The target is the penicillinase repressor from Candidatus Anoxychlamydiales bacterium, or possibly one domain of it.

Target sequence: MNDKRQFGELESFILQEIKKKNKATVKDIHILLKKSIAYTTIMTVINRLYEKKILKREKISRSYIYWLSDSNYFSKFLDRIKKKIFSGNSIEMVSYLLENNSKITKEELNKIDELIQKMKKEKK

Starting binder sequence: HINVRGMTIDEIVKALGGVAVDKFHEELEKNPIEDLDEDSVVEKVTNQVFAEFTGIEPELEEQLRAAVRLFLRYLYEEPKKMAQ

Computed backbone of the complex, before any changes:
Amino acid sequence: MNDKRQFGELESFILQEIKKKNKATVKDIHILLKKSIAYTTIMTVINRLYEKKILKREKISRSYIYWLSDSNYFSKFLDRIKKKIFSGNSIEMVSYLLENNSKITKEELNKIDELIQKMKKEKK
Amino acid sequence: HINVRGMTIDEIVKALGGVAVDKFHEELEKNPIEDLDEDSVVEKVTNQVFAEFTGIEPELEEQLRAAVRLFLRYLYEEPKKMAQ
Repeated sequence: MNDKRQFGELESFILQEIKKKNKATVKDIHILLKKSIAYTTIMTVINRLYEKKILKREKISRSYIYWLSDSNYFSKFLDRIKKKIFSGNSIEMVSYLLENNSKITKEELNKIDELIQKMKKEKK
Repeated sequence: HINVRGMTIDEIVKALGGVAVDKFHEELEKNPIEDLDEDSVVEKVTNQVFAEFTGIEPELEEQLRAAVRLFLRYLYEEPKKMAQ
């Protein structure tokens, strides 16, 4: 039952801070703990969370930045998007998606352009 | 089933967007985003979204499906960009 909570007090702190700030380095955690725990100890613990696939990481210069691999990050993002859909302008939203998508096919682009034209005519 | 009779295209787009978010969220509850193939999940969720609606004219549905697929790719890709 508590295998995901078998983290030590340090592991729980790391996960809580990353959840709150979305990303963290070992340096960030070391400073937040007011250097009360050795840098190498924090590195060992956070890398174990990465090896267990609880965290993801990316190398930045000589260190790593870590973030949660689970859907909590995505859940917050999806909640914001859902709110924006119901309060926003649908034509602007569809146009924004066109401008920020590198995978769209020519056929898809034509279909979406036709949709935008229909939406503009409906508003008149 | 959501019947689109009497709805404007704007209302249909908003309803589709909301259902797309809900269905995509359900997929993330089953599988982490890292384990989901983008093309596969976009196709699966698009079909699930349109299964919830009745009364959409075929030409309009083709146009709406393109928009929903584009939206789902954004939902898939945008958080990954921020994680890098």

All structures and changes in binding described here come from computation, and none from experiment.

Q: The starting binder is the incumbent, the design to beat. What happens when it gets glutamate in place of Asp22 and tyrosine in place of Leu60?

A: Predicted binding is weaker. Asp22 forms a salt bridge with the target's Lys82, which Glu22 fails to keep despite its identical charge. Tyr60 rests against the target's Lys118, which leucine only grazes, but the binder's Val13, Lys14 and Val21 lose contacts. The missing bridge may contribute, though neither mutation is tested alone.

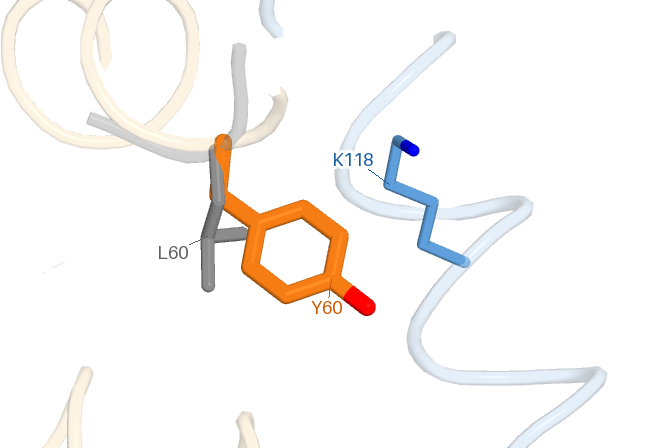
Tyrosine in place of Leu60 near the target's Lys118, with the old binder laid onto the new pose, the old side chain gray, the new one orange and target residues blue. The close-ups each come from a single predicted structure, whose polar contacts are dashed; the discussion ignores those that don't recur across predictions.

Q: How does the incumbent fare with glutamine in place of Leu28 and isoleucine in place of Leu70?

A: This design is less likely to bind, by the model. Leu28, in the first helix, lies against the target's Phe74, a contact the polar glutamine gives up. In the third helix, Leu70 nestles among the target's Leu97, Leu98, Asn101, Ile104 and Ile112. Ile70 loses both leucines and picks up Phe77 as the binder repositions. Either hydrophobic loss could be responsible.

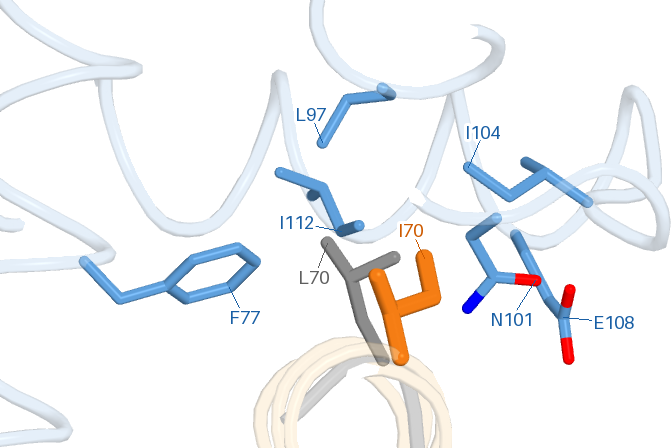
Isoleucine in place of Leu70, old binder overlaid on the new pose, with target residues including Leu97, Ile104 and Ile112.

Q: What about tyrosine in place of Phe24 and threonine in place of Arg69?

A: Predicted binding is far weaker. In the incumbent, Phe24 meets the target's Leu78, and Arg69 just brushes its Glu108. The variant cannot be placed reliably, so its contacts offer no explanation. Threonine's poor fit to helices is one possible cause.

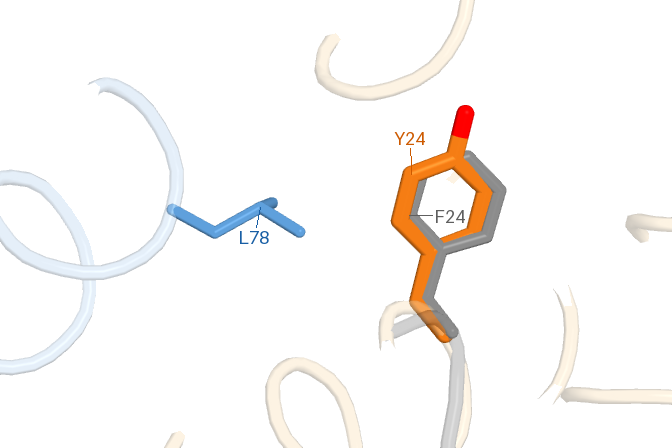
Tyrosine in place of Phe24 near the target's Leu78, with the variant laid onto the earlier pose.

Q: And aspartate in place of Glu59, with lysine in place of Gln84?

A: The pair is computed to be favorable, and this design becomes the incumbent. Glu59 sits close to the target's Glu114, negative against negative. The shorter Asp59 avoids that encounter and lightly touches the target's Lys118. Relief of repulsion is a plausible reason, although the binder's last residue, which has no lasting contact before or after, could also contribute.

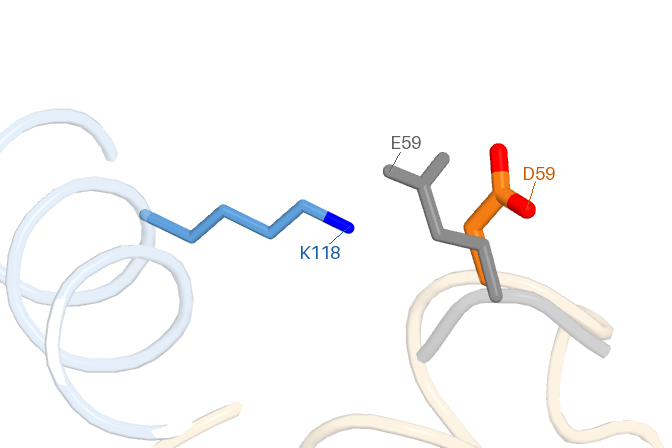
Aspartate in place of Glu59 beside the target's Lys118.

Q: What comes of leucine in place of Ala66 and isoleucine in place of Leu70?

A: Predicted binding weakens. Leu66 adds the target's Glu108 to alanine's contacts with Lys111 and Ile112, while Ile70 again loses the target's Leu98. The binder's Gln63 also stops packing against the target's Lys111 and Glu114. Isoleucine branches nearer the backbone than leucine and may fill this site less well, though crowding by Leu66 is also possible.

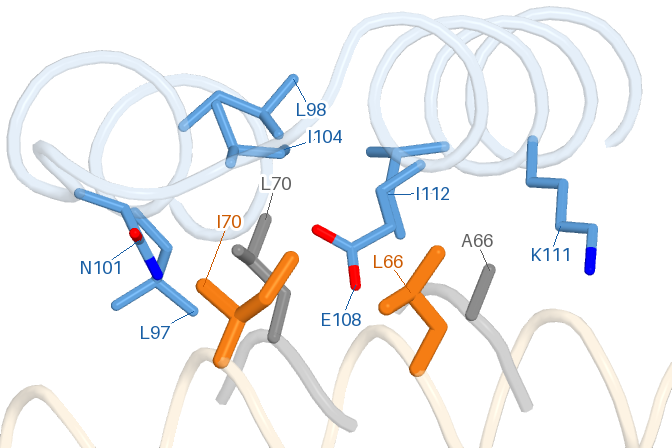
Leucine in place of Ala66 and isoleucine in place of Leu70, with target residues including Leu98, Lys111 and Ile112.

Q: Suppose the incumbent takes tyrosine in place of Asp22 and methionine in place of Leu70?

A: By the model, it is much less likely to bind, and no dependable arrangement of the complex emerges. Tyrosine cannot form Asp22's salt bridge to the target's Lys82, and flexible methionine may not reproduce leucine's fit around the target's Leu97 and Ile112. Both explanations are inferences from the incumbent.

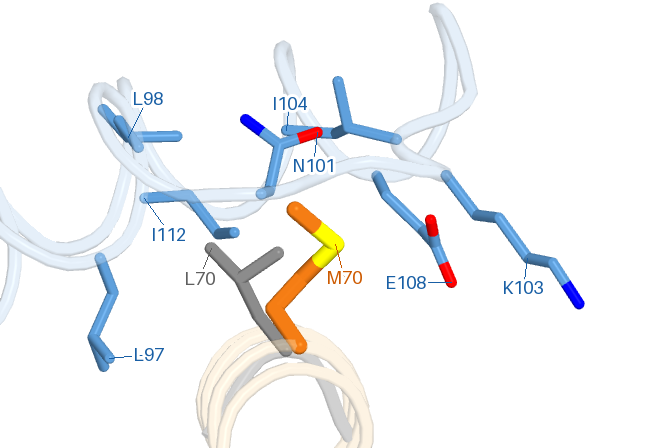
Methionine in place of Leu70, laid onto the earlier pose among target residues including Leu97, Leu98 and Ile112.

Q: What is the effect of glutamine in place of Asp22 and phenylalanine in place of Met82?

A: The combination is computed to be strongly unfavorable. Neutral Gln22 drops the bridge to the target's Lys82, and the binder's Phe82 loses methionine's contact with the target's Tyr73. The binder settles differently, with its Lys14, Val21 and Phe24 shedding contacts. The replacements of Asp22 together suggest that its length and charge both matter, but each comes with another mutation.

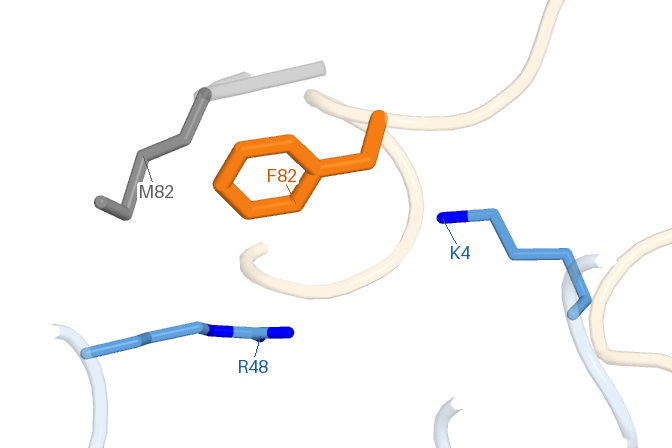
Phenylalanine in place of Met82, old binder overlaid on the new pose, with the target's Lys4 and Arg48.

Q: How do leucine in place of Phe71 and leucine in place of Pro79 work out?

A: Predicted binding is stronger, making this the new incumbent. Leu71 keeps the target's Leu97 but gives up Ile81 and Ile85. Leu79 retains proline's contacts with the target's Phe74 and Phe77 and extends to Leu78. The binder's loop residues Pro32, Glu34 and Asp35 now reach the target's Trp67, Asn22 and Lys23, respectively. Replacing proline may steady the third helix and cover more hydrophobic surface, but the credit belongs to the pair.

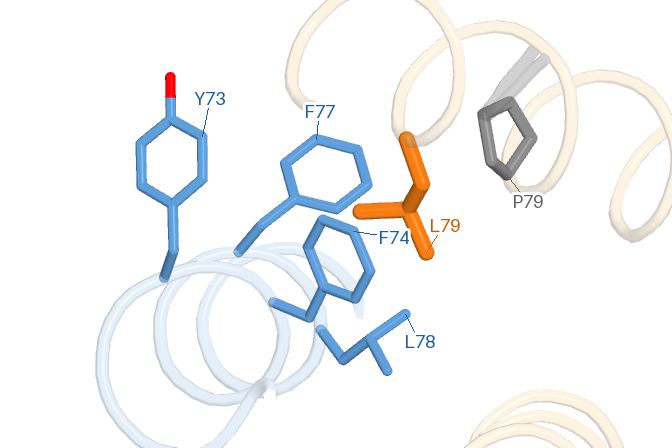
Leucine in place of Pro79 with the target's Tyr73, Phe74, Phe77 and Leu78.

Q: What follows from glutamate in place of Asp10 and serine in place of Glu34?

A: Predicted binding is essentially unchanged, so the incumbent stays. Glu10 preserves the hydrogen bond to the target's Ser90 and the backbone hydrogen bond involving its Glu122. Ser34 adds a hydrogen bond to the target's Asn22, while the binder's Arg69 loses a salt bridge with the target's Glu108. These changes may offset each other.

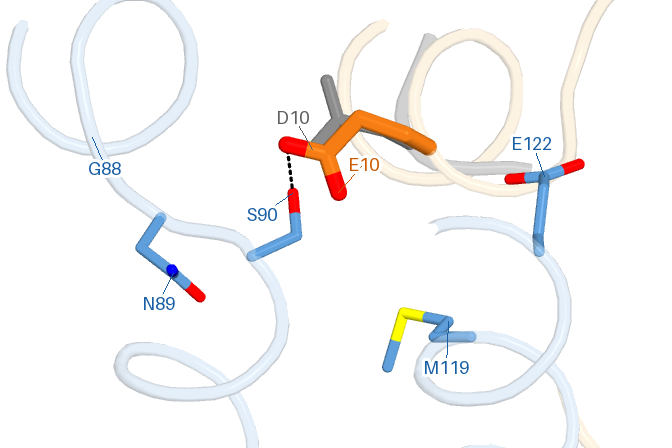
Glutamate in place of Asp10, with target residues including Ser90 and Glu122.

Q: What about methionine in place of Gly18 and leucine in place of Pro32?

A: The design is about as likely to bind, by the model, and is not kept. Met18 lies against the target's Lys82, Ile85 and Phe86, which glycine hardly reaches. Leu32 trades the target's Lys23 and Trp67 for Leu15, and the binder's Glu34 and Asp35 lose their partners. Gains along the helix may be spent in the loop.

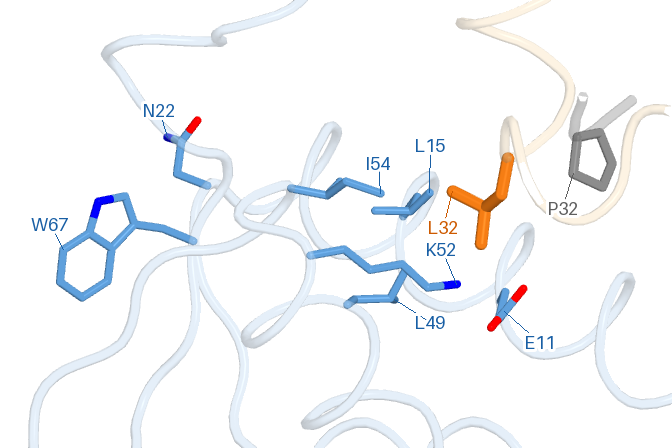
Leucine in place of Pro32, with target residues including Leu15 and Trp67.

Q: And glutamine in place of Glu29, with asparagine in place of Pro32?

A: The pair is computed to be roughly neutral, and the incumbent stands. Gln29 lets go of the target's Lys56, and Asn32 exchanges its Lys23 and Trp67 for faint contact with Ile18 and Asn22. This edge of the interface seems to contribute little.

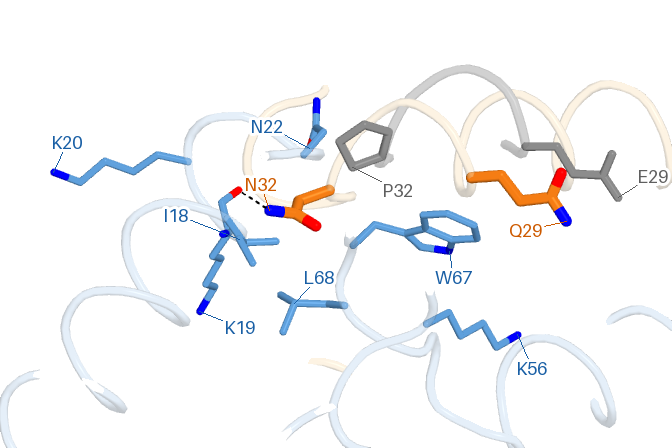
Glutamine in place of Glu29 and asparagine in place of Pro32, with target residues including Asn22, Lys56 and Trp67.

Q: How does the incumbent respond to glutamate in place of Ala66 and lysine in place of Arg69?

A: Predicted binding holds level, and neither mutation is adopted. Glu66 keeps the target's Ile112 and adds Lys111 and Glu108, the latter a like charge. Lys69 does not maintain arginine's bridge to the target's Glu108, and the binder's Arg73 loses its own. Extra packing may compensate, or these bridges may be worth little.

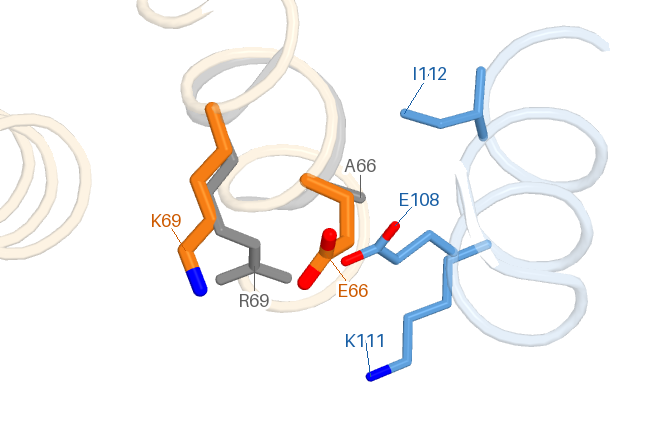
Glutamate in place of Ala66 and lysine in place of Arg69, with the target's Glu108, Lys111 and Ile112.

Q: What happens with glutamine in place of Glu34 and serine in place of Ala67?

A: There is no clear change in predicted binding, so the incumbent remains. Gln34 loosens the loop's contact with the target's Asn22. Ser67, like alanine, only skims the target's Leu97, Ile112 and Leu115, probably too lightly for its hydroxyl to matter.

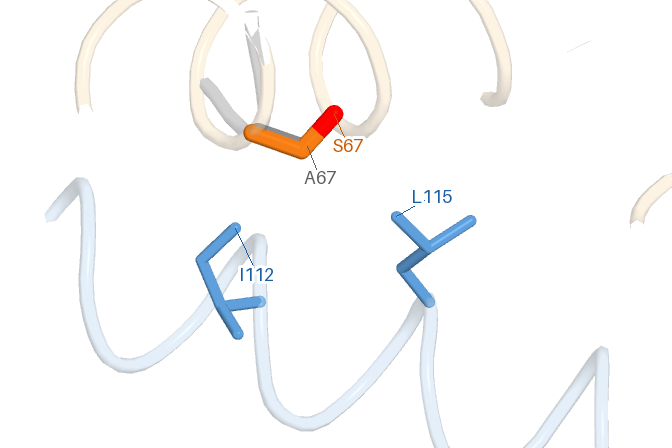
Serine in place of Ala67 near the target's Ile112 and Leu115.

Q: What of alanine in place of Thr8 and isoleucine in place of Val21?

A: These mutations are computed to make little difference and are left behind. Ala8 largely withdraws from the target's Glu122, while the larger Ile21 reaches beyond its Leu78 to Ile81 and Lys82. One may cancel the other.

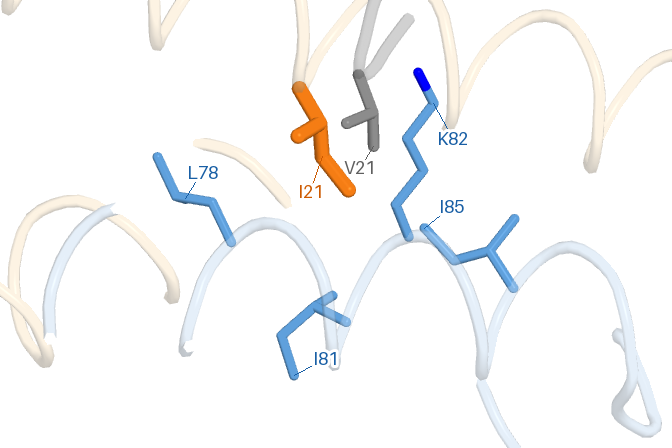
Isoleucine in place of Val21 with the target's Leu78, Ile81, Lys82 and Ile85.

Q: How about alanine in place of Gly17 and aspartate in place of Glu78?

A: The model makes this design less likely to bind. Glycine only grazes the target's Ile85, whereas Ala17 meets Phe86 and Met93. Asp78 swaps packing against the target's Phe77 for a salt bridge with Arg80. The binder's Lys14, Pro32 and Glu34 lose contacts. The added methyl may nudge the first helix, or the new bridge may not repay the lost aromatic contact.

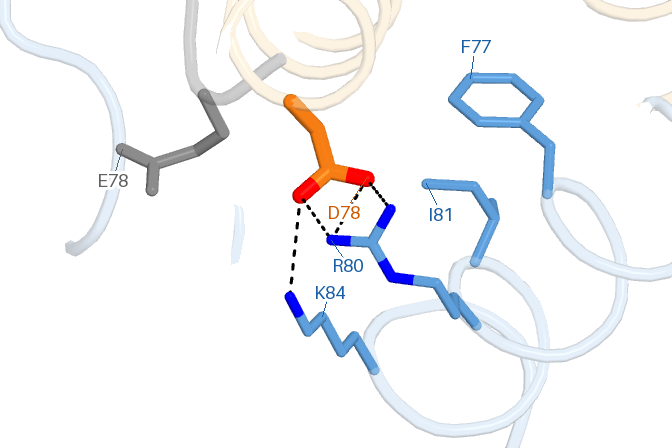
Aspartate in place of Glu78, with target residues including Phe77 and Arg80.

Q: What results from methionine in place of Phe24 and glutamine in place of Glu77?

A: Predicted binding stays about the same, and the incumbent is retained. Phe24 by now scarcely reaches the target's Leu78, and Met24 finds no regular partner. Gln77 gives up a hydrogen bond to the target's Ser102. Neither contact appears essential.

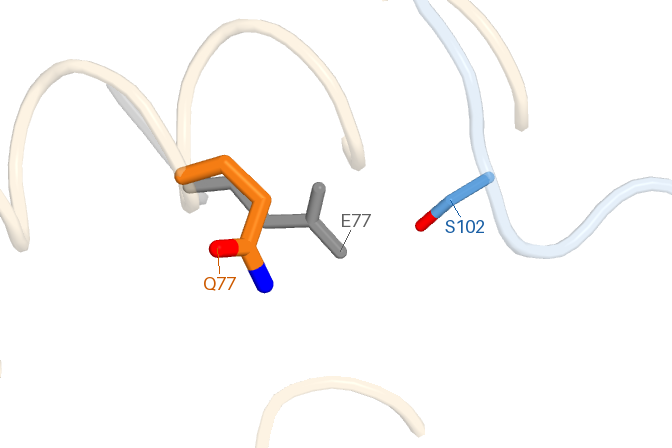
Glutamine in place of Glu77 near the target's Ser102.

The best design overall carries aspartate in place of Glu59, leucine in place of Phe71, leucine in place of Pro79 and lysine in place of Gln84. Its predicted binding is far stronger than the starting binder's, and its interface is modelled with confidence.

Final binder sequence: HINVRGMTIDEIVKALGGVAVDKFHEELEKNPIEDLDEDSVVEKVTNQVFAEFTGIEPDLEEQLRAAVRLLLRYLYEELKKMAK

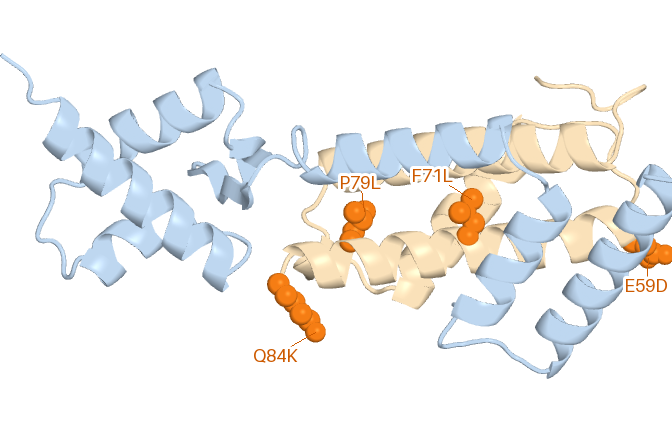
The final complex, with the target pale blue, the binder pale orange and side chains that differ from the start as orange spheres.

The predictions favor a hydrophobic face on the binder's third helix: Leu70 against the target's Leu97, Leu98, Ile104 and Ile112, and Leu75 and Leu79 against the patch around its Phe77 and Leu78, with leucine also at 71. Binder residues Ile9, His25, Gln63 and Tyr74 make contacts throughout from start to final design, but are never varied. For charge, the predictions favor aspartate at binder position 22, facing the target's Lys82, and aspartate over glutamate at 59, near its Glu114. Binder positions 29, 32 and 34 appear tolerant.

The same predictions argue against replacing the binder's Asp22 or Leu70, even with close relatives, and against giving up contact with the target's Phe74 or Phe77. Because all mutations come in pairs, each preference for a single position remains an inference.